# Mutating a minibinder against a NIPSNAP domain protein

The target was a NIPSNAP domain-containing protein from Erythrobacteraceae, possibly a single domain of the full protein, and the binder was a helical minibinder of 68 residues. All structures and binding effects described here came from computation, not measurement.

Target sequence: MFKFTKLLAASATLALLATPAQAQEAEEARTSYRITMIDLADGADNRWAELQETMFAPARAAAGLAPVTVHWVMMNPDYDLMLVMELPRGMSTFDTHANAERESFFAELARMAGSDEAMEALGAEYDELIEDELVLFTHTHP

Starting binder sequence: SIRHKLRKFQKILEELKKIEDPDVAAQYLIDQLRRFHADNDLDDDDAAWYQEILDEAIELRDEARRRR

Computed backbone of the complex, before any changes:
């Protein structure tokens, strides 16, 4: 079983989302987002926050990627978190099948974890923190 | 699962206990709890847990309204 899958979906798929629609969006002054809603497993809040602060955010920064904005959702029984990632515009639309950003993020994360065993354990732990996810793609109009 | 959702409702209830005037938030929780109950078949243990959360939310709302 692949226990790292939910982190891949939440953090590393930005380049696969560069589509023909983004080329059209460059004519309108709008901002596009990938939003991930997370239903955390029971008791997972503190550990999720710790991993985000000590591992994932630093690995993103080391990889030169923009930070993900974290909202803790209030008063909703379905989701605990809303993660907001701004999608870049421009020339990356069609050349992104080989996702260098994803590779760079995971390379930095692997360095921080220190071994292949540690990376596998981190992925399995993260997957256990997540009960469910919903991914939305949005944009704004100025 | 039903128990997973009840834990989420319990978590919301515990957060409401920290609010100085929880009237509006408690009413929202009450409404959400009643929709959840209407949409799901709860066994006896889950129904008892649901009722405990609902009763506490109602008391929070009523106490806040009395203080006004």
């Amino acid at each position: 079983m692949f226990k790292f899958t939910k982190l891949l979906a939440a953090s590393a798929t930005l380049a696969l989302l560069a589509t023909p629609a983004q080329a059209q969006e460059a004519e309108e002054a709008r901002t596009s987002y990938r939003i991930t809603m997370i239903d955390l497993a029971d008791g997972a809040d503190n550990r999720w926050a710790e991993l985000q602060e000590t591992m994932f955010a630093p690995a993103r920064a080391a990889a030169g990627l923009a930070p993900v904005t974290v909202h803790w959702v209030m008063m909703n029984p379905d989701y605990d978190l809303m993660l907001v990632m701004e999608l870049p515009r421009g020339m990356s639309t069609f050349d992104t099948h080989a996702n260098a950003e994803r590779e760079s993020f995971f390379a930095e994360l692997a360095r921080m974890a220190g071994s292949d065993e540690a990376m596998e354990a981190l992925g399995a732990e993260y997957d256990e923190l997540i009960e469910d996810e919903l991914v939305l793609f949005t944009h704004t109009h100025p | 699962s039903i128990r997973h959702k009840l834990r989420k409702f319990q978590k919301i209830l515990e957060e409401l206990k920290k609010i100085e005037d929880p009237d509006v938030a408690a009413q929202y929780l009450i409404d959400q709890l009643r929709r959840f109950h209407a949409d799901n078949d709860l066994d006896d243990d889950d129904a008892a847990w649901y009722q405990e959360i609902l009763d506490e939310a109602i008391e929070l709302r009523d106490e806040a309204r009395r203080r006004r």

The site on the target combined an acidic patch (Asp39, Asp42, Asp45, Asp78, Asp80 and Glu131) with a loop running from Val73 to Tyr79, which carried the nonpolar side chains of Met75 and Pro77. In the starting binder, His4, Lys5, Arg7, Lys8 and Lys11 of helix 1 faced the acids. Phe9, Ile12 and Leu16 of that helix lay against the loop, as did Ala25 and Tyr28 of helix 2.

Each mutant was built from, and compared with, the best design so far, called the parent. Mutations were always in the binder.

## 1. Lys8 to Arg

When Lys8 to Arg was put into the binder, predicted affinity for the target fell. In helix 1, Lys8 had formed salt bridges with target Asp39 and Asp80, hydrogen-bonded to the backbone of Leu40 and rested against Pro77. The mutant could not be placed reliably on the target. Arginine keeps the charge, so its broad, flat guanidinium group may have fitted poorly where lysine's compact amine had sat. The parent was kept.

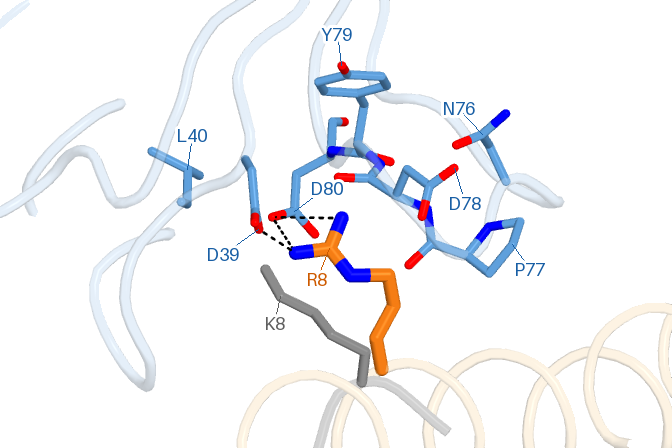
Lys8 to Arg, with the old side chain gray, the new one orange and target residues, including Asp39, Leu40 and Asp80, blue. These views use one predicted model apiece and draw its polar contacts as dashes; the text counts only contacts that most of the models share.

## 2. Arg7 to Lys, Lys8 to Val and Ala25 to Leu

When Arg7 to Lys, Lys8 to Val and Ala25 to Leu were introduced, the modelled complex was weaker. In the parent, Arg7 had paired with target Asp42 and Ala25 had touched target Met75, but the mutant gave no trustworthy binding arrangement. Valine cannot make the salt bridges of Lys8, which is a plausible cause, although the mutations were not separated. None was retained.

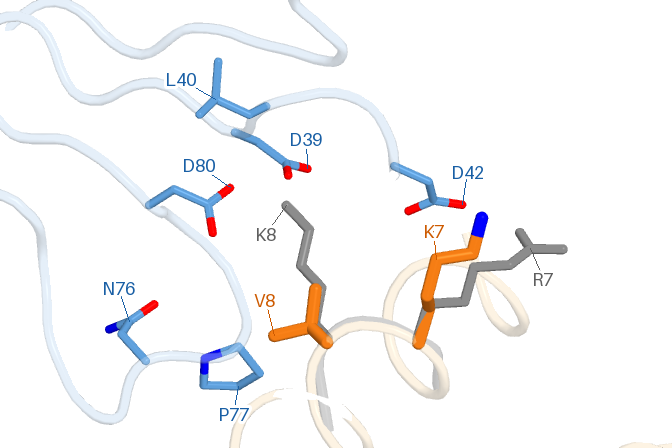
Lys8 to Val and Arg7 to Lys, laid onto the parent's pose beside target Asp39, Asp42 and Asp80.

## 3. His4 to Arg, Leu16 to Phe and Tyr28 to Met

The model suggested that His4 to Arg, Leu16 to Phe and Tyr28 to Met left affinity lower than before. His4 had hydrogen-bonded to target Asp39 and Asp42, while Leu16 and Tyr28 had both leaned on target Met75. The mutant's position on the target was uncertain, and the trouble could have arisen at either the acidic patch or the loop. The parent stayed.

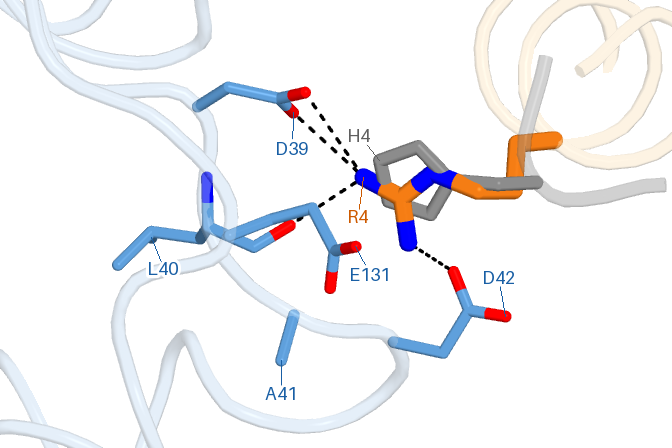
His4 to Arg, with target Asp39, Asp42 and Glu131.

## 4. Arg7 to Thr and Leu29 to Tyr

Applied together, Arg7 to Thr and Leu29 to Tyr were predicted to benefit binding. Thr7 still lay against target Asp42 but gave up arginine's salt bridge, so that ion pair was apparently dispensable. In helix 2, Leu29 had made no steady contact, and Tyr29 only grazed target Met75. These contacts did not explain the gain, and neither mutation could be credited alone. The mutant became the parent.

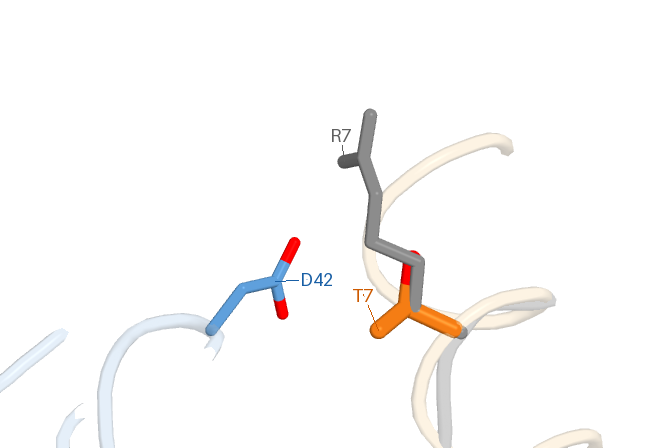
Arg7 to Thr beside target Asp42.

## 5. Gln10 to Arg, Ile12 to Lys and Leu16 to Ala

When Gln10 to Arg, Ile12 to Lys and Leu16 to Ala were put into helix 1, computed affinity rose. Ile12 had sat against target Met75, Asn76 and Pro77. Lys12 instead hydrogen-bonded to the backbone of target Val73, Asn76 and Tyr79 and formed a salt bridge with Asp80. A lysine amine can donate hydrogen bonds to backbone carbonyls, as isoleucine's side chain cannot, making this the likeliest contributor, though it was not isolated.

Position 10 remained without steady contact, and Ala16 lost leucine's packing with target Met75. Elsewhere, binder Tyr28 gained a hydrogen bond to the Met75 backbone, while binder Glu15 came near the like charge of target Asp45. All three mutations were carried forward.

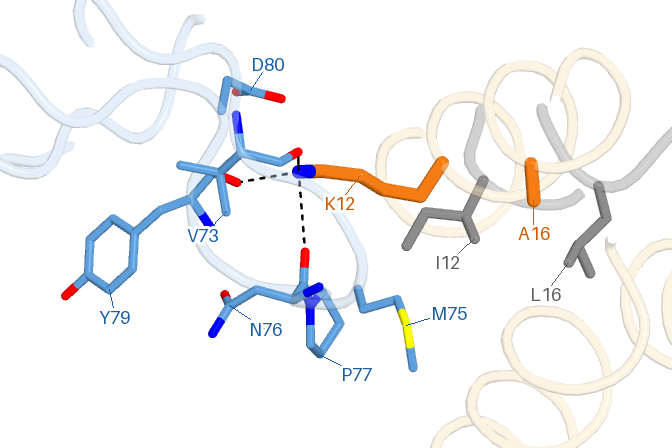
Ile12 to Lys and Leu16 to Ala, with target Val73, Met75, Asn76, Tyr79 and Asp80.

## 6. Lys5 to Arg and Val24 to Arg

When Lys5 to Arg and Val24 to Arg were introduced, the predicted complex was about as tight as before. Arg5 kept the salt bridge with target Asp78 and added a hydrogen bond to the Pro77 backbone. In helix 2, Arg24 merely brushed target Met75, as valine had. Some packing appeared elsewhere too, a reminder that added contacts need not improve a design. The parent was kept.

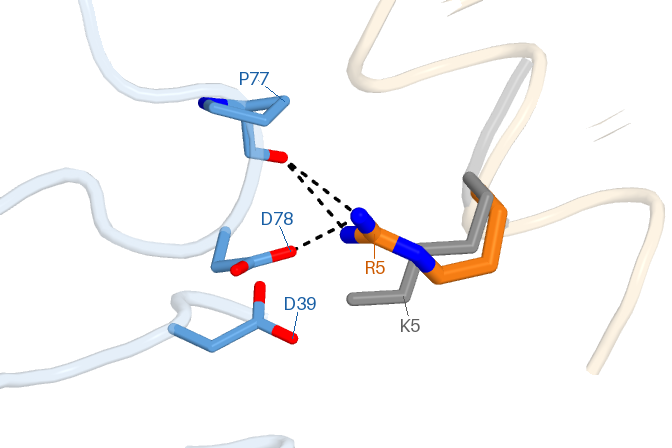
Lys5 to Arg, with target Asp39, Pro77 and Asp78.

## 7. Asp21 to Asn

The model suggested that Asp21 to Asn left affinity higher than before. This binder loop position had no steady target contact in either form, although binder Gln32 gained packing against target Pro77. Removing a negative charge may have eased repulsion from the acidic site, or altered how helix 2 sat, but direct contacts did not settle the matter. Asn21 was carried forward.

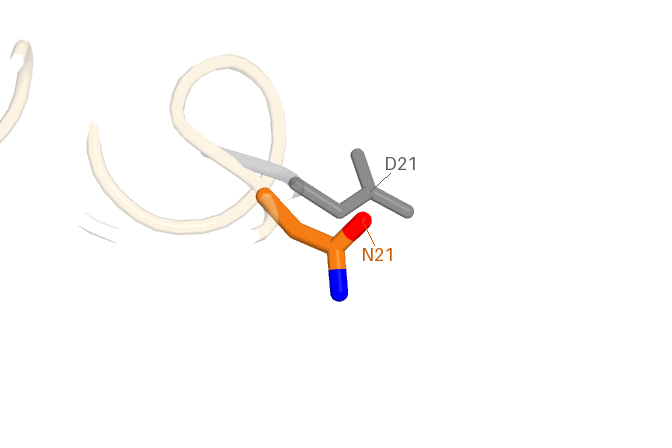
Asp21 to Asn, with no target residue near enough to draw.

## 8. Arg3 to Met, Ala25 to Val and Trp49 to Phe

Applied to this parent, Arg3 to Met, Ala25 to Val and Trp49 to Phe were predicted to help binding. Positions 3 in helix 1 and 49 in helix 3 had no steady target contact before or after. Val25 met target Met75 as alanine had, but with more nonpolar surface. Nearby, binder Tyr29 traded a hydrogen bond it had by then acquired with the Met75 backbone for one with the backbone of target Met74, and packed against that residue. Valine may have adjusted the fit of helix 2, but it was not tested alone. All three mutations joined the parent.

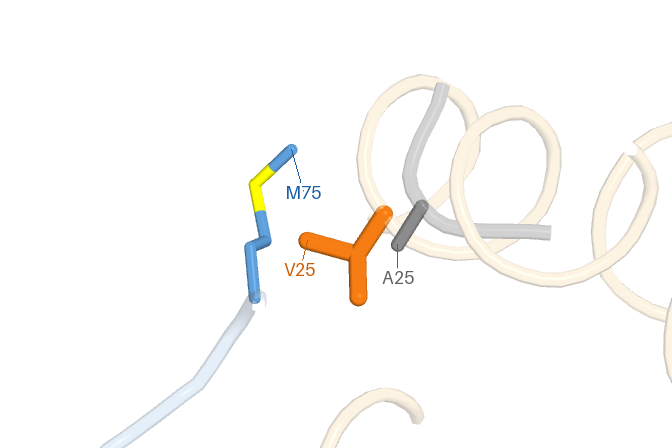
Ala25 to Val beside target Met75.

## 9. Tyr29 to His

When Tyr29 to His was put into the binder, predicted affinity fell sharply. Tyr29 had lain along the target loop from Met74 to Pro77, hydrogen-bonding to the backbone of Met74 and Asn76. His29 kept only packing with Met75, and neighboring binder Tyr28 also lost its backbone hydrogen bond. The smaller ring probably could not span the loop as tyrosine had. The mutation was discarded.

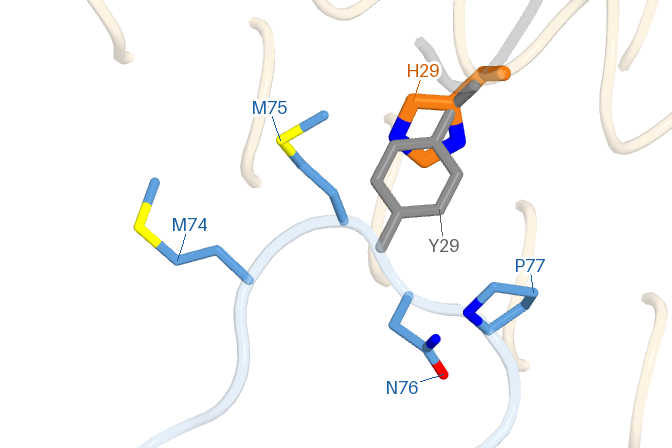
Tyr29 to His, with target Met74, Met75, Asn76 and Pro77.

## 10. Lys11 to Arg, Tyr29 to Leu and Gln51 to Arg

When Lys11 to Arg, Tyr29 to Leu and Gln51 to Arg were introduced, the modelled complex was much weaker. Lys11 had bridged target Asp45 and Asp80, whereas Gln51 in helix 3 had no steady contact. No dependable pose emerged. Given mutant 9, losing the ring and hydroxyl of Tyr29 was a likely cause, and the arginines could not be judged separately. The parent stayed.

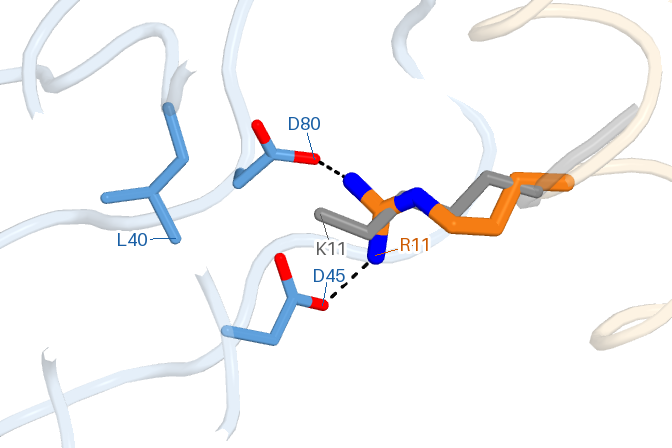
Lys11 to Arg, with target Leu40, Asp45 and Asp80.

## 11. His4 to Arg and Tyr28 to Trp

The model suggested that His4 to Arg and Tyr28 to Trp left affinity far lower than before. Arg4 formed salt bridges with target Asp39 and Asp42 and reached the Leu40 backbone. Trp28, however, only packed against target Met75, losing tyrosine's backbone hydrogen bond and its contact with Asn76 and Pro77. Binder Tyr29 also let go of Asn76. The bulky indole may have disrupted the fit at the loop, though Arg4 could have contributed despite its new bonds. Neither was kept.

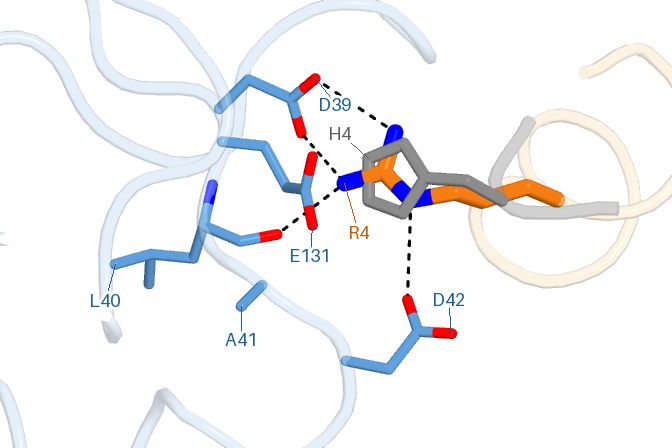
His4 to Arg, with target Asp39, Leu40, Asp42 and Glu131.

## 12. Tyr28 to Lys

Applied alone, Tyr28 to Lys was predicted to be strongly detrimental to binding. Lys28 retained only packing against target Met75. Binder Tyr29 lost its hydrogen bonds to the backbone of target Met74 and Asn76, and new bonds from Tyr29 and Gln32 to the target's Met75 backbone did not compensate. With mutant 9, this suggested that the adjacent tyrosines held each other in position. The parent was retained.

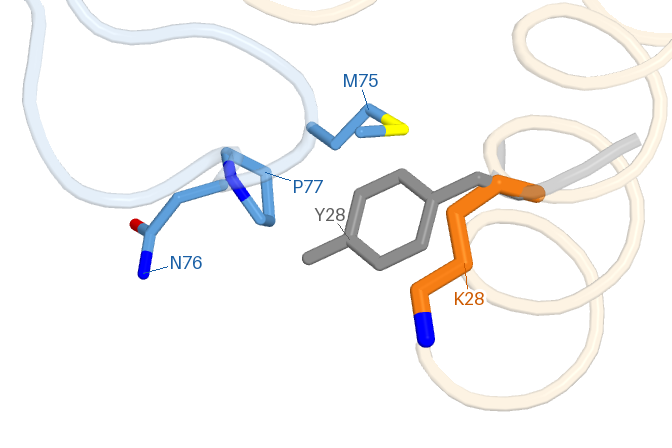
Tyr28 to Lys, with target Met75, Asn76 and Pro77.

## 13. Thr7 to Tyr, Tyr29 to Leu and Gln32 to Ile

When Thr7 to Tyr, Tyr29 to Leu and Gln32 to Ile were put into the binder, computed affinity dropped steeply. Tyr7 stayed against target Asp42 and added a hydrogen bond to the Gly43 backbone, and Ile32 in helix 2 sat more fully on target Pro77. Leu29, though, touched only target Met75, and binder Tyr28 lost much of its hold on the loop. Those losses probably outweighed the gains, and the mutant was dropped.

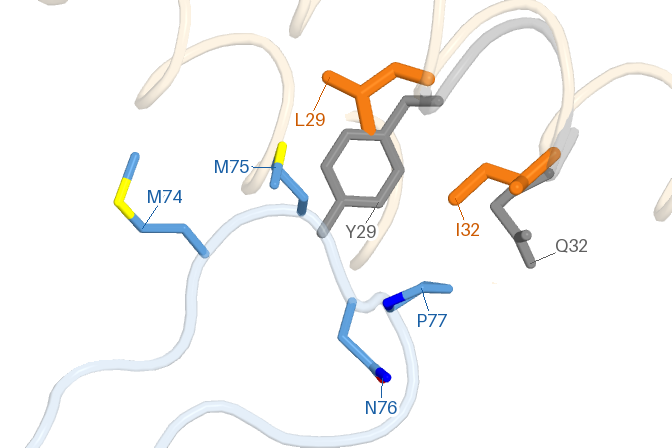
Tyr29 to Leu and Gln32 to Ile, with target Met74 through Pro77.

## 14. Val24 to Phe

When Val24 to Phe was introduced, the predicted strength of the complex was essentially unchanged. Phe24 packed against target Met75, which valine had scarcely reached, while binder Tyr29 lost its packing with target Met74. The changes may have offset each other, or this peripheral position may have mattered little, as mutant 6 also suggested. The parent kept Val24.

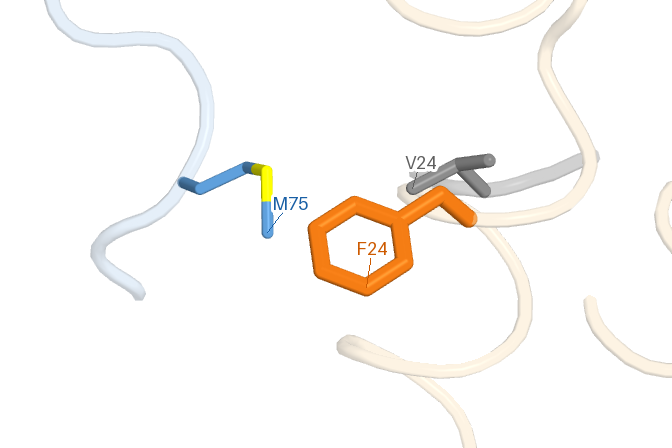
Val24 to Phe beside target Met75.

## 15. Lys12 to Arg and Tyr28 to Arg

The model suggested that Lys12 to Arg and Tyr28 to Arg left affinity much lower than before. Arg12 kept the backbone hydrogen bonds to target Asn76 and Tyr79, lost that to Val73, and made a salt bridge with Asp80 that Lys12 no longer had in this parent. Arg28 touched only target Met75, and binder Tyr29 shifted its contacts as in mutant 12. That resemblance pointed to the loss of Tyr28, leaving the effect of Arg12 unresolved. The parent stayed.

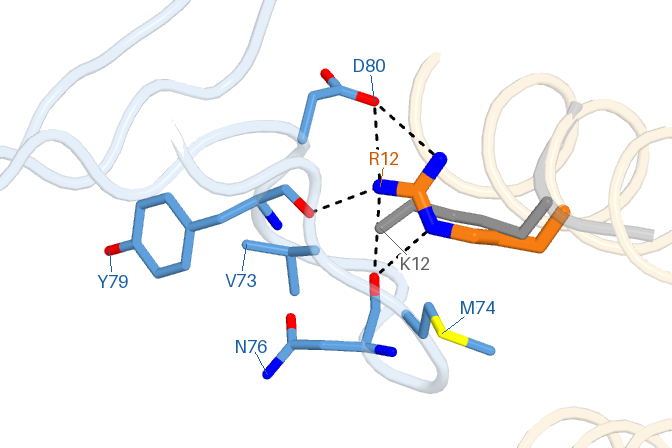
Lys12 to Arg, with target Val73, Asn76, Tyr79 and Asp80.

## 16. His4 to Arg

Applied by itself, His4 to Arg was predicted to be highly detrimental to binding. His4 had hydrogen-bonded to target Asp39 and Asp42 and nestled against Asp39 and Glu131. The mutant had no reliable placement, so its contacts offered no explanation. Histidine's compact shape may have mattered more than added positive charge, and the same mutation may have hurt mutants 3 and 11. His4 was kept.

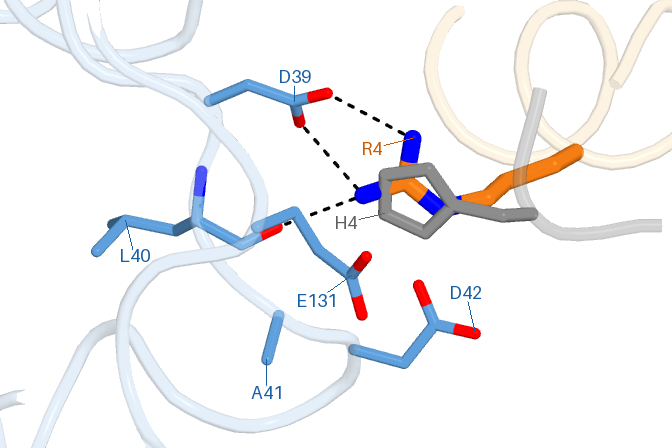
His4 to Arg near target Asp39, Asp42 and Glu131.

## 17. Lys8 to Tyr, Val25 to Tyr and Tyr29 to Asn

When Lys8 to Tyr, Val25 to Tyr and Tyr29 to Asn were put into the binder, expected affinity fell greatly. No convincing bound arrangement was found. The mutations removed the charge between target Asp39 and Asp80, added bulk where valine had met target Met75, and took away a ring that covered the loop. Any of these could have been responsible, and none was adopted.

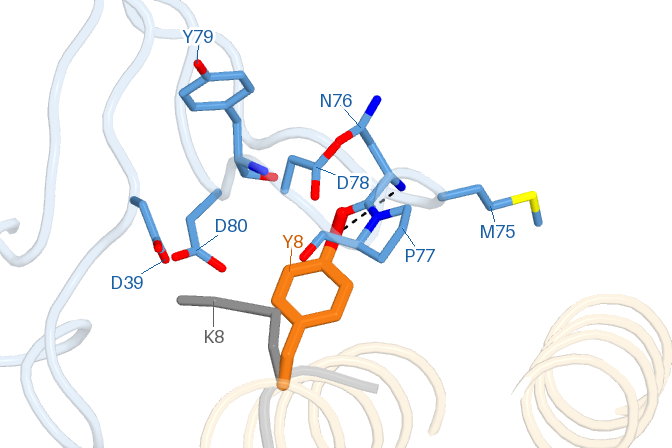
Lys8 to Tyr, with target Asp39, Pro77 and Asp80.

## The final design and what the predictions favor

The best design was mutant 8, predicted to bind far better than the start. It carried Arg3 to Met, Arg7 to Thr, Gln10 to Arg, Ile12 to Lys, Leu16 to Ala, Asp21 to Asn, Ala25 to Val, Leu29 to Tyr and Trp49 to Phe, and its interface was modelled with confidence.

Final binder sequence: SIMHKLTKFRKKLEEAKKIENPDVVAQYYIDQLRRFHADNDLDDDDAAFYQEILDEAIELRDEARRRR

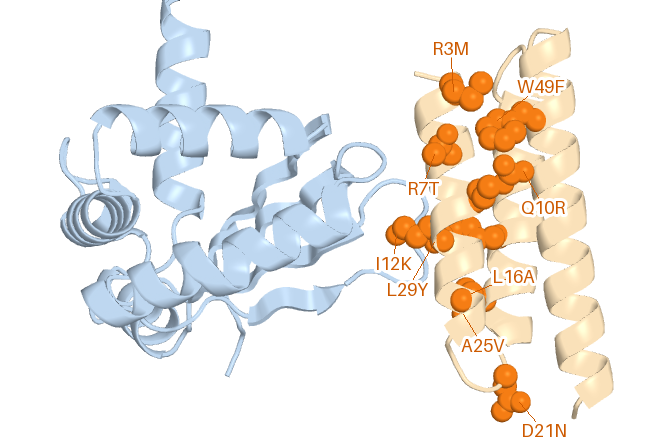
The whole final complex, with the target pale blue, the binder pale orange and side chains that differ from the start as orange spheres.

At the target's acidic patch, the predictions favor a helix presenting histidine at position 4 and lysine at position 8, supported by positive side chains at 5 and 11. Position 7 does not appear to need a charge. At position 12 they favor a lysine that reaches the backbone of the target loop, although that mutation was never tested alone.

At the target's Met74 to Pro77 stretch, they favor tyrosines at binder positions 28 and 29, which combine ring packing with backbone hydrogen bonds. A small nonpolar residue at 25 and Ile19 complete the packing, while position 24 seems tolerant. Neutral asparagine is preferred to aspartate at 21, even without direct contact.

The predictions argue against replacing either tyrosine, since every mutant that did so fared worse. They also argue against arginine at positions 4 and 8: even facing an acidic surface, a side chain appears to need a suitable shape as well as a suitable charge.